# A helical minibinder against a plant DC-UbP/UBTD2 domain

The target was a DC-UbP/UBTD2 N-terminal domain-containing protein from green plants. Its binding site was largely helical, with an acidic stretch, a patch of small and nonpolar side chains, and flanking loops bearing both charges.

Target sequence: MGCAGSSQTKGDGTLKKVRKPKPWKHPQPLTKSQLLQLREEFWDTAPHYGGRKEIWDALRAASEADISLAQAIVDSAGVIVQNADLTICYDERGAKYELPKYVLSEPTNLIRES

Starting binder, 72 residues: NKRIRKALKKLLRTIIKEMRKLIKEAKRALKEYAEGDPEYIEEIREYFRKELEQLLRAFRTIRKILRRERRQ

Here is the predicted structure of the unmutated complex.
Amino acid sequence: MGCAGSSQTKGDGTLKKVRKPKPWKHPQPLTKSQLLQLREEFWDTAPHYGGRKEIWDALRAASEADISLAQAIVDSAGVIVQNADLTICYDERGAKYELPKYVLSEPTNLIRES
Amino acid sequence: NKRIRKALKKLLRTIIKEMRKLIKEAKRALKEYAEGDPEYIEEIREYFRKELEQLLRAFRTIRKILRRERRQ
């Protein structure tokens, strides 16, 4: 998984390297269960408003993967990364894909349930 | 051909579903051995890396075929 960073993409705009999101706090503290429910609702809803289902599926897989694998997935799908943390991406047809921070990482103020 | 393109798009989605399954399996295995033997952790990582790379190669191949079909 370590060699994907040397790939060069000519003319399609995938020059940015994917990296870890910066630490962030959710406006309201969330339990893990609430976070997972918000994520599921997002992934179920977002494809309804546009874009292509295979690109949404690839972005979901990338959001669940470590950074080197996420890079490989977005490069393989032809996703154009505008923000390195994947919050704004485009496909090859120009459709825009916006991902909220809560699908990309856990907030620092996550409530642990035990 | 429209039927071929539809089948290839379905295959892309299937490949992504398999990648998500493997990612979840890798996370479970690595969590179980989070403080275990570093050599065994590396073996687990290498096993999943190879499996995921095969799926990524298949994804890229099918995507290239779909791009050629649209140009024709």

Structures and outcomes were computed rather than measured, with each change judged by how a predictive model rated the interface. Every round mutated the reference, meaning the best binder up to that point.

The binder presented two helices. The first ran along the target's Glu54, Asp57 and Glu64, while the second crossed its Leu69, Ala72, Ile73, Ser76 and Ala77 and reached the loop residue Glu92.

## The second helix and the target's loops

Round 1 combined Arg63Gln with Arg70Asp and was disfavored by the calculation. Binder Arg63 had hydrogen-bonded to the backbone of target Ser76 and Ala77, packed against Ala77 and formed a salt bridge with Glu92. Glutamine, shorter and neutral, could not supply that bridge. Binder Arg70 had sat near the like charges of target Arg52 and Arg93, so aspartate looked complementary, yet the variant could not be placed reliably.

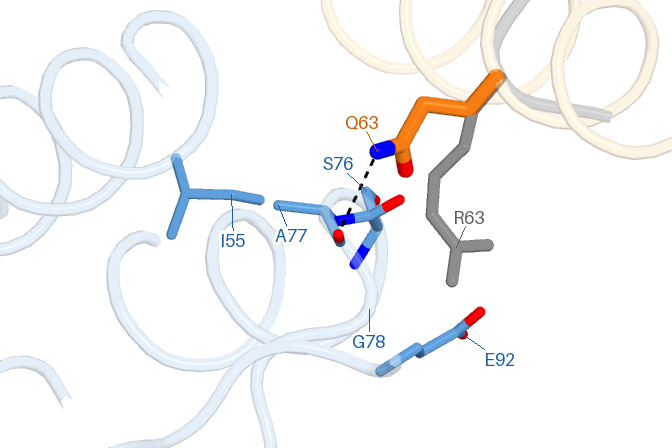
Arg63Gln near target Ser76, Ala77 and Glu92, with the old side chain gray, the new one orange and target residues blue. In every panel, a dashed line is a polar contact in that particular model; only those that persist from model to model count as bonds in the text.

With Leu56Tyr and Arg70Trp in round 2, predicted binding was weaker. Binder Leu56 had rested on target Ala72 and Ile73, where a larger ring with a polar hydroxyl may have fitted poorly. Tryptophan removed the charge at position 70 but also added bulk. No dependable pose emerged to distinguish the two effects.

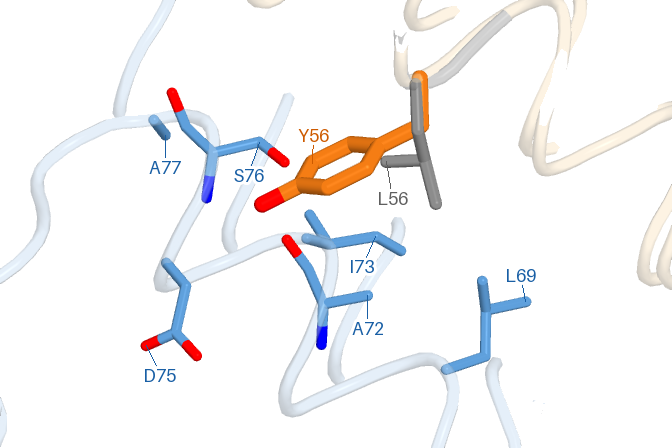
Leu56Tyr, overlaid on the reference pose, near target Ala72, Ile73 and Ser76.

## The two ends of the site

Round 3 introduced Lys9Arg and Leu52Ile, and predicted binding became much stronger. On the first helix, Lys9 had only grazed target Glu54, whereas arginine packed against it, despite approaching the positive target Arg52. On the second, Ile52 kept the contact that leucine had made with target Leu69. Arginine's reach and broad charged tip plausibly suited the acidic residue, although the reshaped side chain at 52 may also have contributed. Both mutations entered the reference.

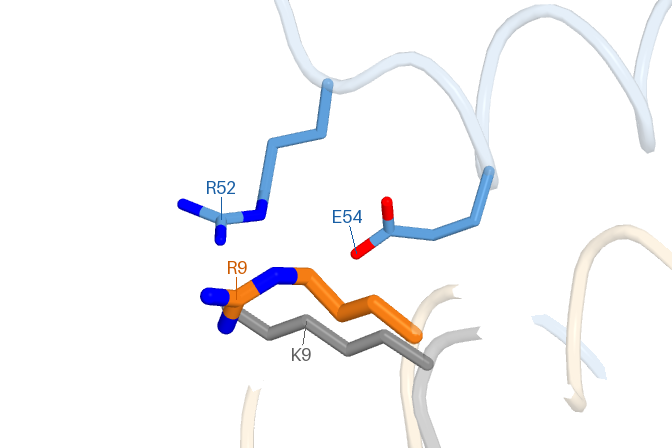
Lys9Arg beside target Arg52 and Glu54.

Arg9Leu and Arg67Asn, in round 4, were strongly disfavored by the calculation. Leu9 made only glancing contact with target Arg52 and Glu54. On the second helix, Arg67 had packed against target Glu92 and formed a salt bridge with it, which asparagine reduced to a hydrogen bond. Elsewhere, binder Leu56 gained contact with target Ser76, and binder Arg20 stopped packing on Glu64. Two charge pairings had been removed together, and either could have mattered.

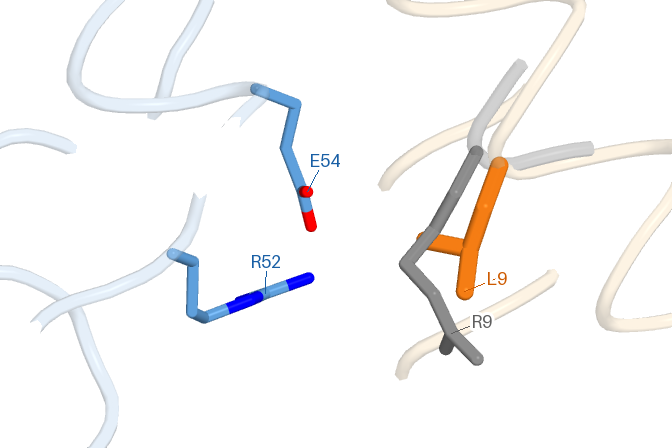
Arg9Leu beside target Arg52 and Glu54.

## The middle of the first helix and the end of the second

In round 5, Ile16Leu, Arg20Tyr and Lys24Met made predicted binding much weaker. Binder Ile16 had packed on target Asp57 and Ala58, while Lys24 had no steady partner. Binder Arg20 had lain across target Arg60, Ala61 and Glu64, forming a salt bridge with Glu64 despite the nearby positive charge. Tyrosine could offer packing but no ion pair. This was a plausible cause, though the complex was too uncertain to inspect.

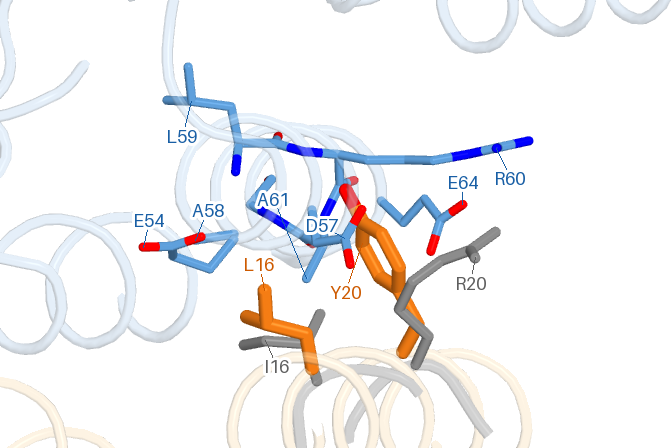
Arg20Tyr and Ile16Leu, overlaid on the reference pose, near target Asp57, Ala58, Arg60, Ala61 and Glu64.

The calculation heavily disfavored round 6, which paired Arg9Met with Arg20Leu. Both replacements kept a nonpolar chain but discarded the charge facing a target glutamate, Glu54 for position 9 and Glu64 for position 20. The model found no convincing placement, suggesting that hydrophobic contact alone was a poor substitute at one or both positions.

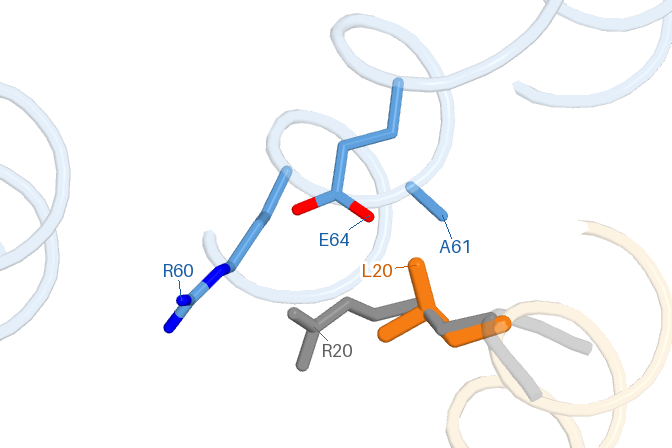
Arg20Leu near target Arg60, Ala61 and Glu64.

Round 7 brought Arg20His, Arg70Glu and Arg71His, with much weaker predicted binding. Histidine, short and mostly neutral, was unlikely to preserve the bridge to target Glu64. Binder Arg70 had packed against target Arg93 in this reference, and Arg71 had no lasting contact. The pose was unresolved, and as in round 1, an acid at position 70 did not rescue the combination.

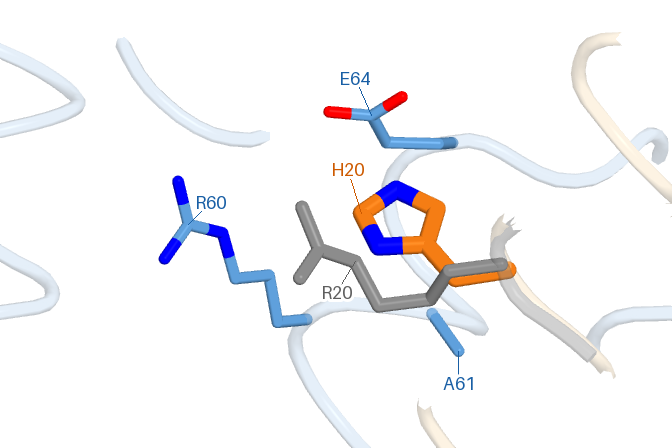
Arg20His near target Arg60, Ala61 and Glu64.

Arg63Gln and Arg71His together, in round 8, were sharply disfavored by the calculation. No trustworthy pose remained. Because position 71 had made no steady contact, the likelier cause was the loss of binder Arg63, which had engaged both the target backbone and Glu92. Round 1 pointed the same way, though neither round isolated this mutation.

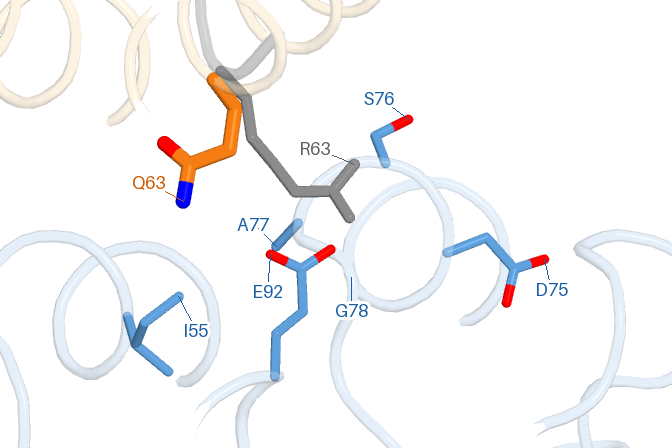
Arg63Gln, overlaid on the reference pose, near target Ser76, Ala77, Gly78 and Glu92.

Predicted binding was far weaker for Arg20Lys with Arg71Ile in round 9. Lysine preserved the charge opposite target Glu64, yet the binding arrangement became uncertain. Arginine's flat guanidinium group and extra hydrogen-bond donors may have mattered as well as its charge, which would fit all four replacements at position 20. An indirect effect from position 71 could not be excluded.

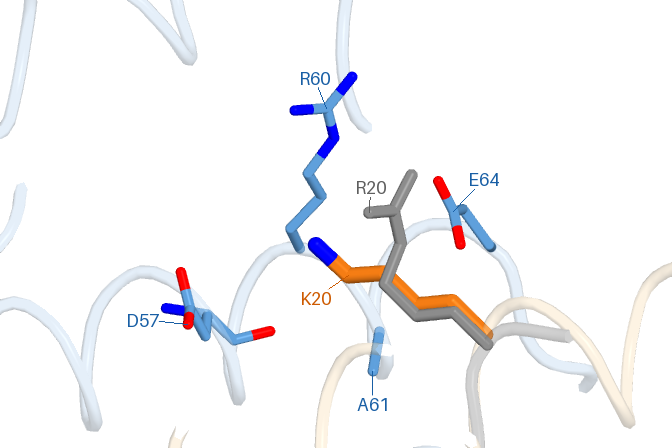
Arg20Lys, overlaid on the reference pose, near target Arg60, Ala61 and Glu64.

## The nonpolar contacts and their borders

Round 10 combined Ile16Leu, Lys17Gln and Phe59Leu, and the calculation favored it. Leu16 still packed on target Asp57 and Ala58, and Leu59 covered target Ser76 and Ala77 as phenylalanine had. Position 17, previously without a steady partner, now brushed target Asp57. Binder Arg63 gained packing on target Gly78 but lost its bond to the Ser76 backbone, and binder Arg70 stopped packing on Arg93.

These small shifts did not clearly explain the gain, but all three mutations were carried forward. The presence of Ile16Leu here also suggested that it had not been the main liability in round 5.

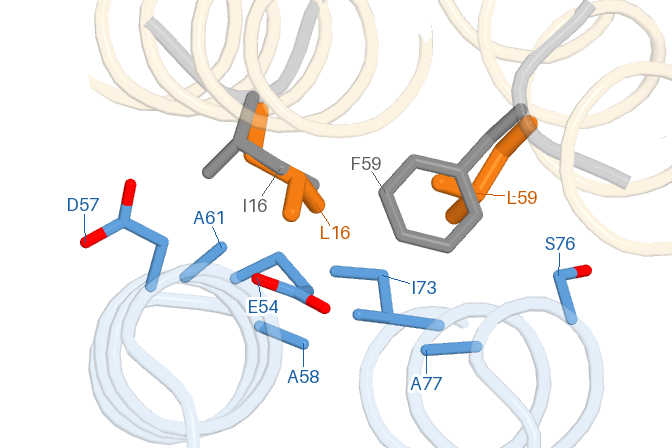
Ile16Leu and Phe59Leu near target Asp57, Ala58, Ser76 and Ala77.

Round 11 applied Leu16Asn, Lys27Asn and Leu59Ala, and predicted binding weakened greatly. Asparagine put a polar group where leucine had packed on target Asp57 and Ala58, and alanine offered little to cover Ser76 and Ala77. Binder Lys27 had hydrogen-bonded to the backbone of target Glu64, probably beyond asparagine's reach. With three contacts altered and no reliable pose, the loss could not be apportioned.

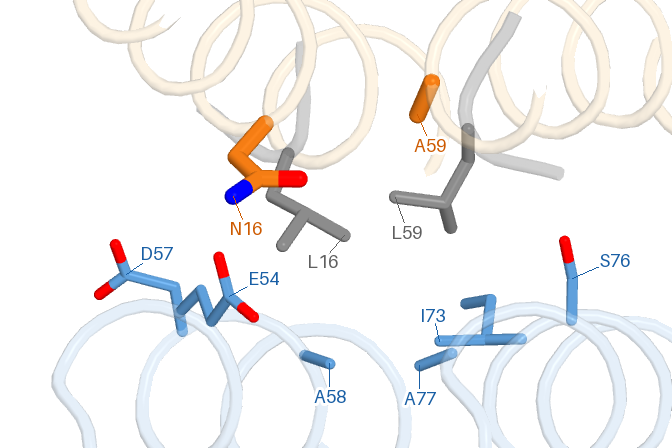
Leu16Asn and Leu59Ala near target Asp57, Ala58, Ser76 and Ala77.

Leu12Phe and Arg60Lys left predicted binding essentially unchanged in round 12. Phe12 kept leucine's contact with target Glu54 and also reached Ala77, which binder Leu59 ceased to touch. Binder Lys60 still packed on target Ser76 but lacked arginine's hydrogen bond to it. Gains and losses may have balanced, and the reference stayed as it was.

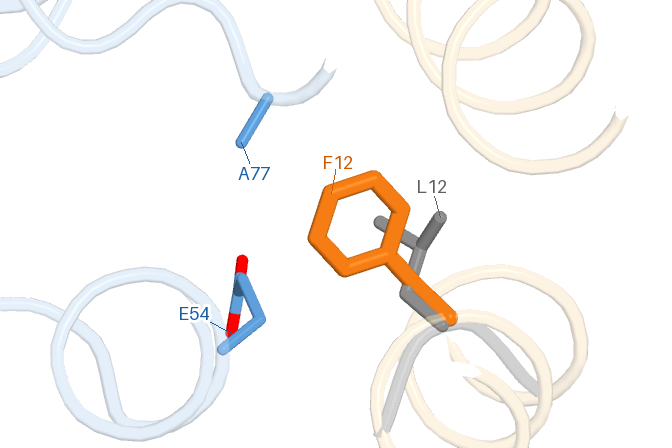
Leu12Phe near target Glu54 and Ala77.

In round 13, Ile23Arg with Arg60Thr was strongly disfavored by the calculation. Binder Ile23 had nestled against target Glu64, Ala65 and Leu69, a largely nonpolar spot that probably suited a long, charged side chain poorly. Threonine at binder position 60 may also have been too short to reach target Ser76. The model gave no firm arrangement in which to check either idea.

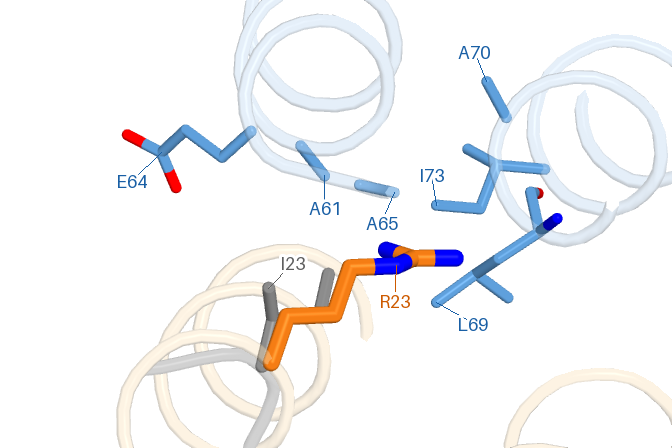
Ile23Arg, overlaid on the reference pose, near target Glu64, Ala65 and Leu69.

## The acidic stretch and the Leu69 patch

Round 14 introduced Arg13Ser and Lys31His, giving stronger predicted binding. Binder Arg13 had packed on target Lys53 and Glu54 and formed a salt bridge with Asp57. Serine instead hydrogen-bonded to Asp57 and the Glu54 backbone. Position 31 had no steady contact either way, making serine the likelier contributor, perhaps because a small hydroxyl fitted close against the target helix.

Binder Arg9 gained packing on target Arg52 but lost a salt bridge with Glu54, while binder Met19 and Leu59 lost contact with target Ile73 and Ala77, respectively. Both mutations joined the reference.

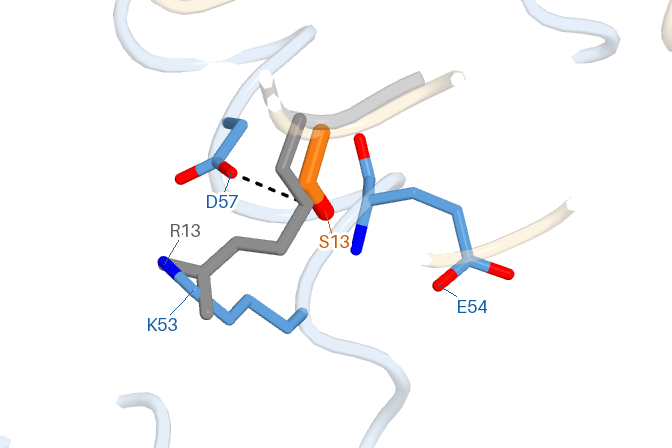
Arg13Ser beside target Lys53, Glu54 and Asp57.

With Arg9Asp and Ser13His in round 15, predicted binding fell steeply. Asp9 lost the packing on target Arg52 and Glu54 and placed a negative charge near Glu54, probably causing repulsion. The bulkier His13 kept a hydrogen bond to target Asp57 and touched Lys53, but lost the backbone bond. Binder Met19 and Leu59 regained their contacts with target Ile73 and Ala77, evidently without compensating.

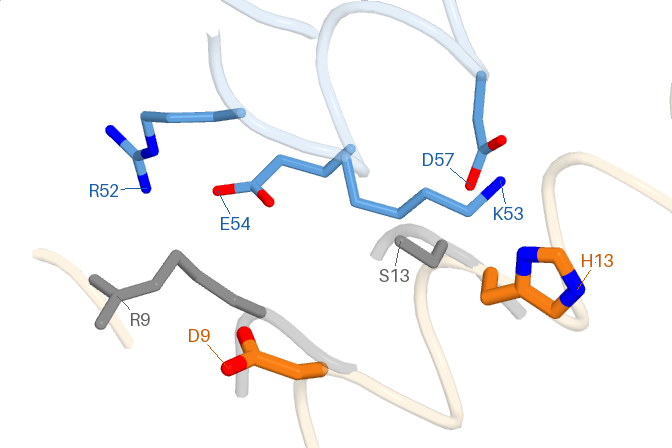
Ser13His and Arg9Asp near target Arg52, Lys53, Glu54 and Asp57.

Ile23Val and Leu56Pro, in round 16, were heavily disfavored by the calculation. Valine shortened the side chain that had met target Glu64, Ala65 and Leu69. Proline replaced the leucine on target Ala72 and Ile73 and, lacking a backbone NH, probably distorted the binder's second helix. That seemed the greater disturbance, although no credible pose was available to confirm it.

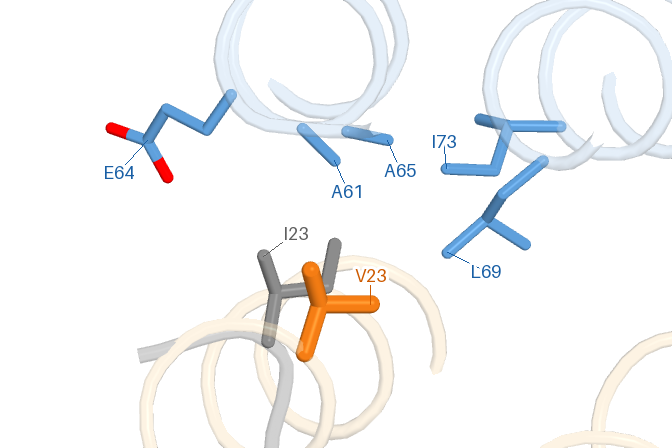
Ile23Val, overlaid on the reference pose, near target Glu64, Ala65 and Leu69.

## The interface as a whole

The best design was the round 14 reference, carrying Lys9Arg, Arg13Ser, Ile16Leu, Lys17Gln, Lys31His, Leu52Ile and Phe59Leu. Its interface was modelled with confidence, and its predicted binding was much stronger than that of the starting binder.

Final sequence: NKRIRKALRKLLSTILQEMRKLIKEAKRALHEYAEGDPEYIEEIREYFRKEIEQLLRALRTIRKILRRERRQ

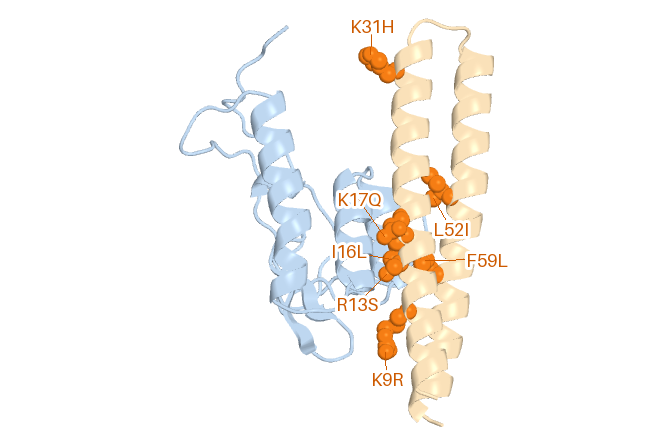
The final complex, with the target pale blue, the binder pale orange and side chains that differ from the start as orange spheres.

Since mutations always came in groups, the preferences at single positions remained inferences. The predictions favored binder arginines facing the target's glutamates: position 9 at Glu54, position 20 at Glu64, and positions 63 and 67 at Glu92. They accepted nearby target arginines in exchange. At binder position 13 they favored a small serine bonded to target Asp57 and the Glu54 backbone, while binder Lys27 and Arg60 supplied hydrogen bonds to the target's Glu64 backbone and Ser76.

Between these polar contacts, the predictions favored medium-sized aliphatic side chains on the binder: Leu16 on target Asp57 and Ala58, Ile23 and Ile52 around Leu69, Leu56 on Ala72 and Ile73, and Leu59 on Ser76. They disfavored combinations that replaced the four glutamate-facing arginines, put an acid beside target Glu54, made the packing residues polar or much smaller, or placed tyrosine or proline at binder position 56.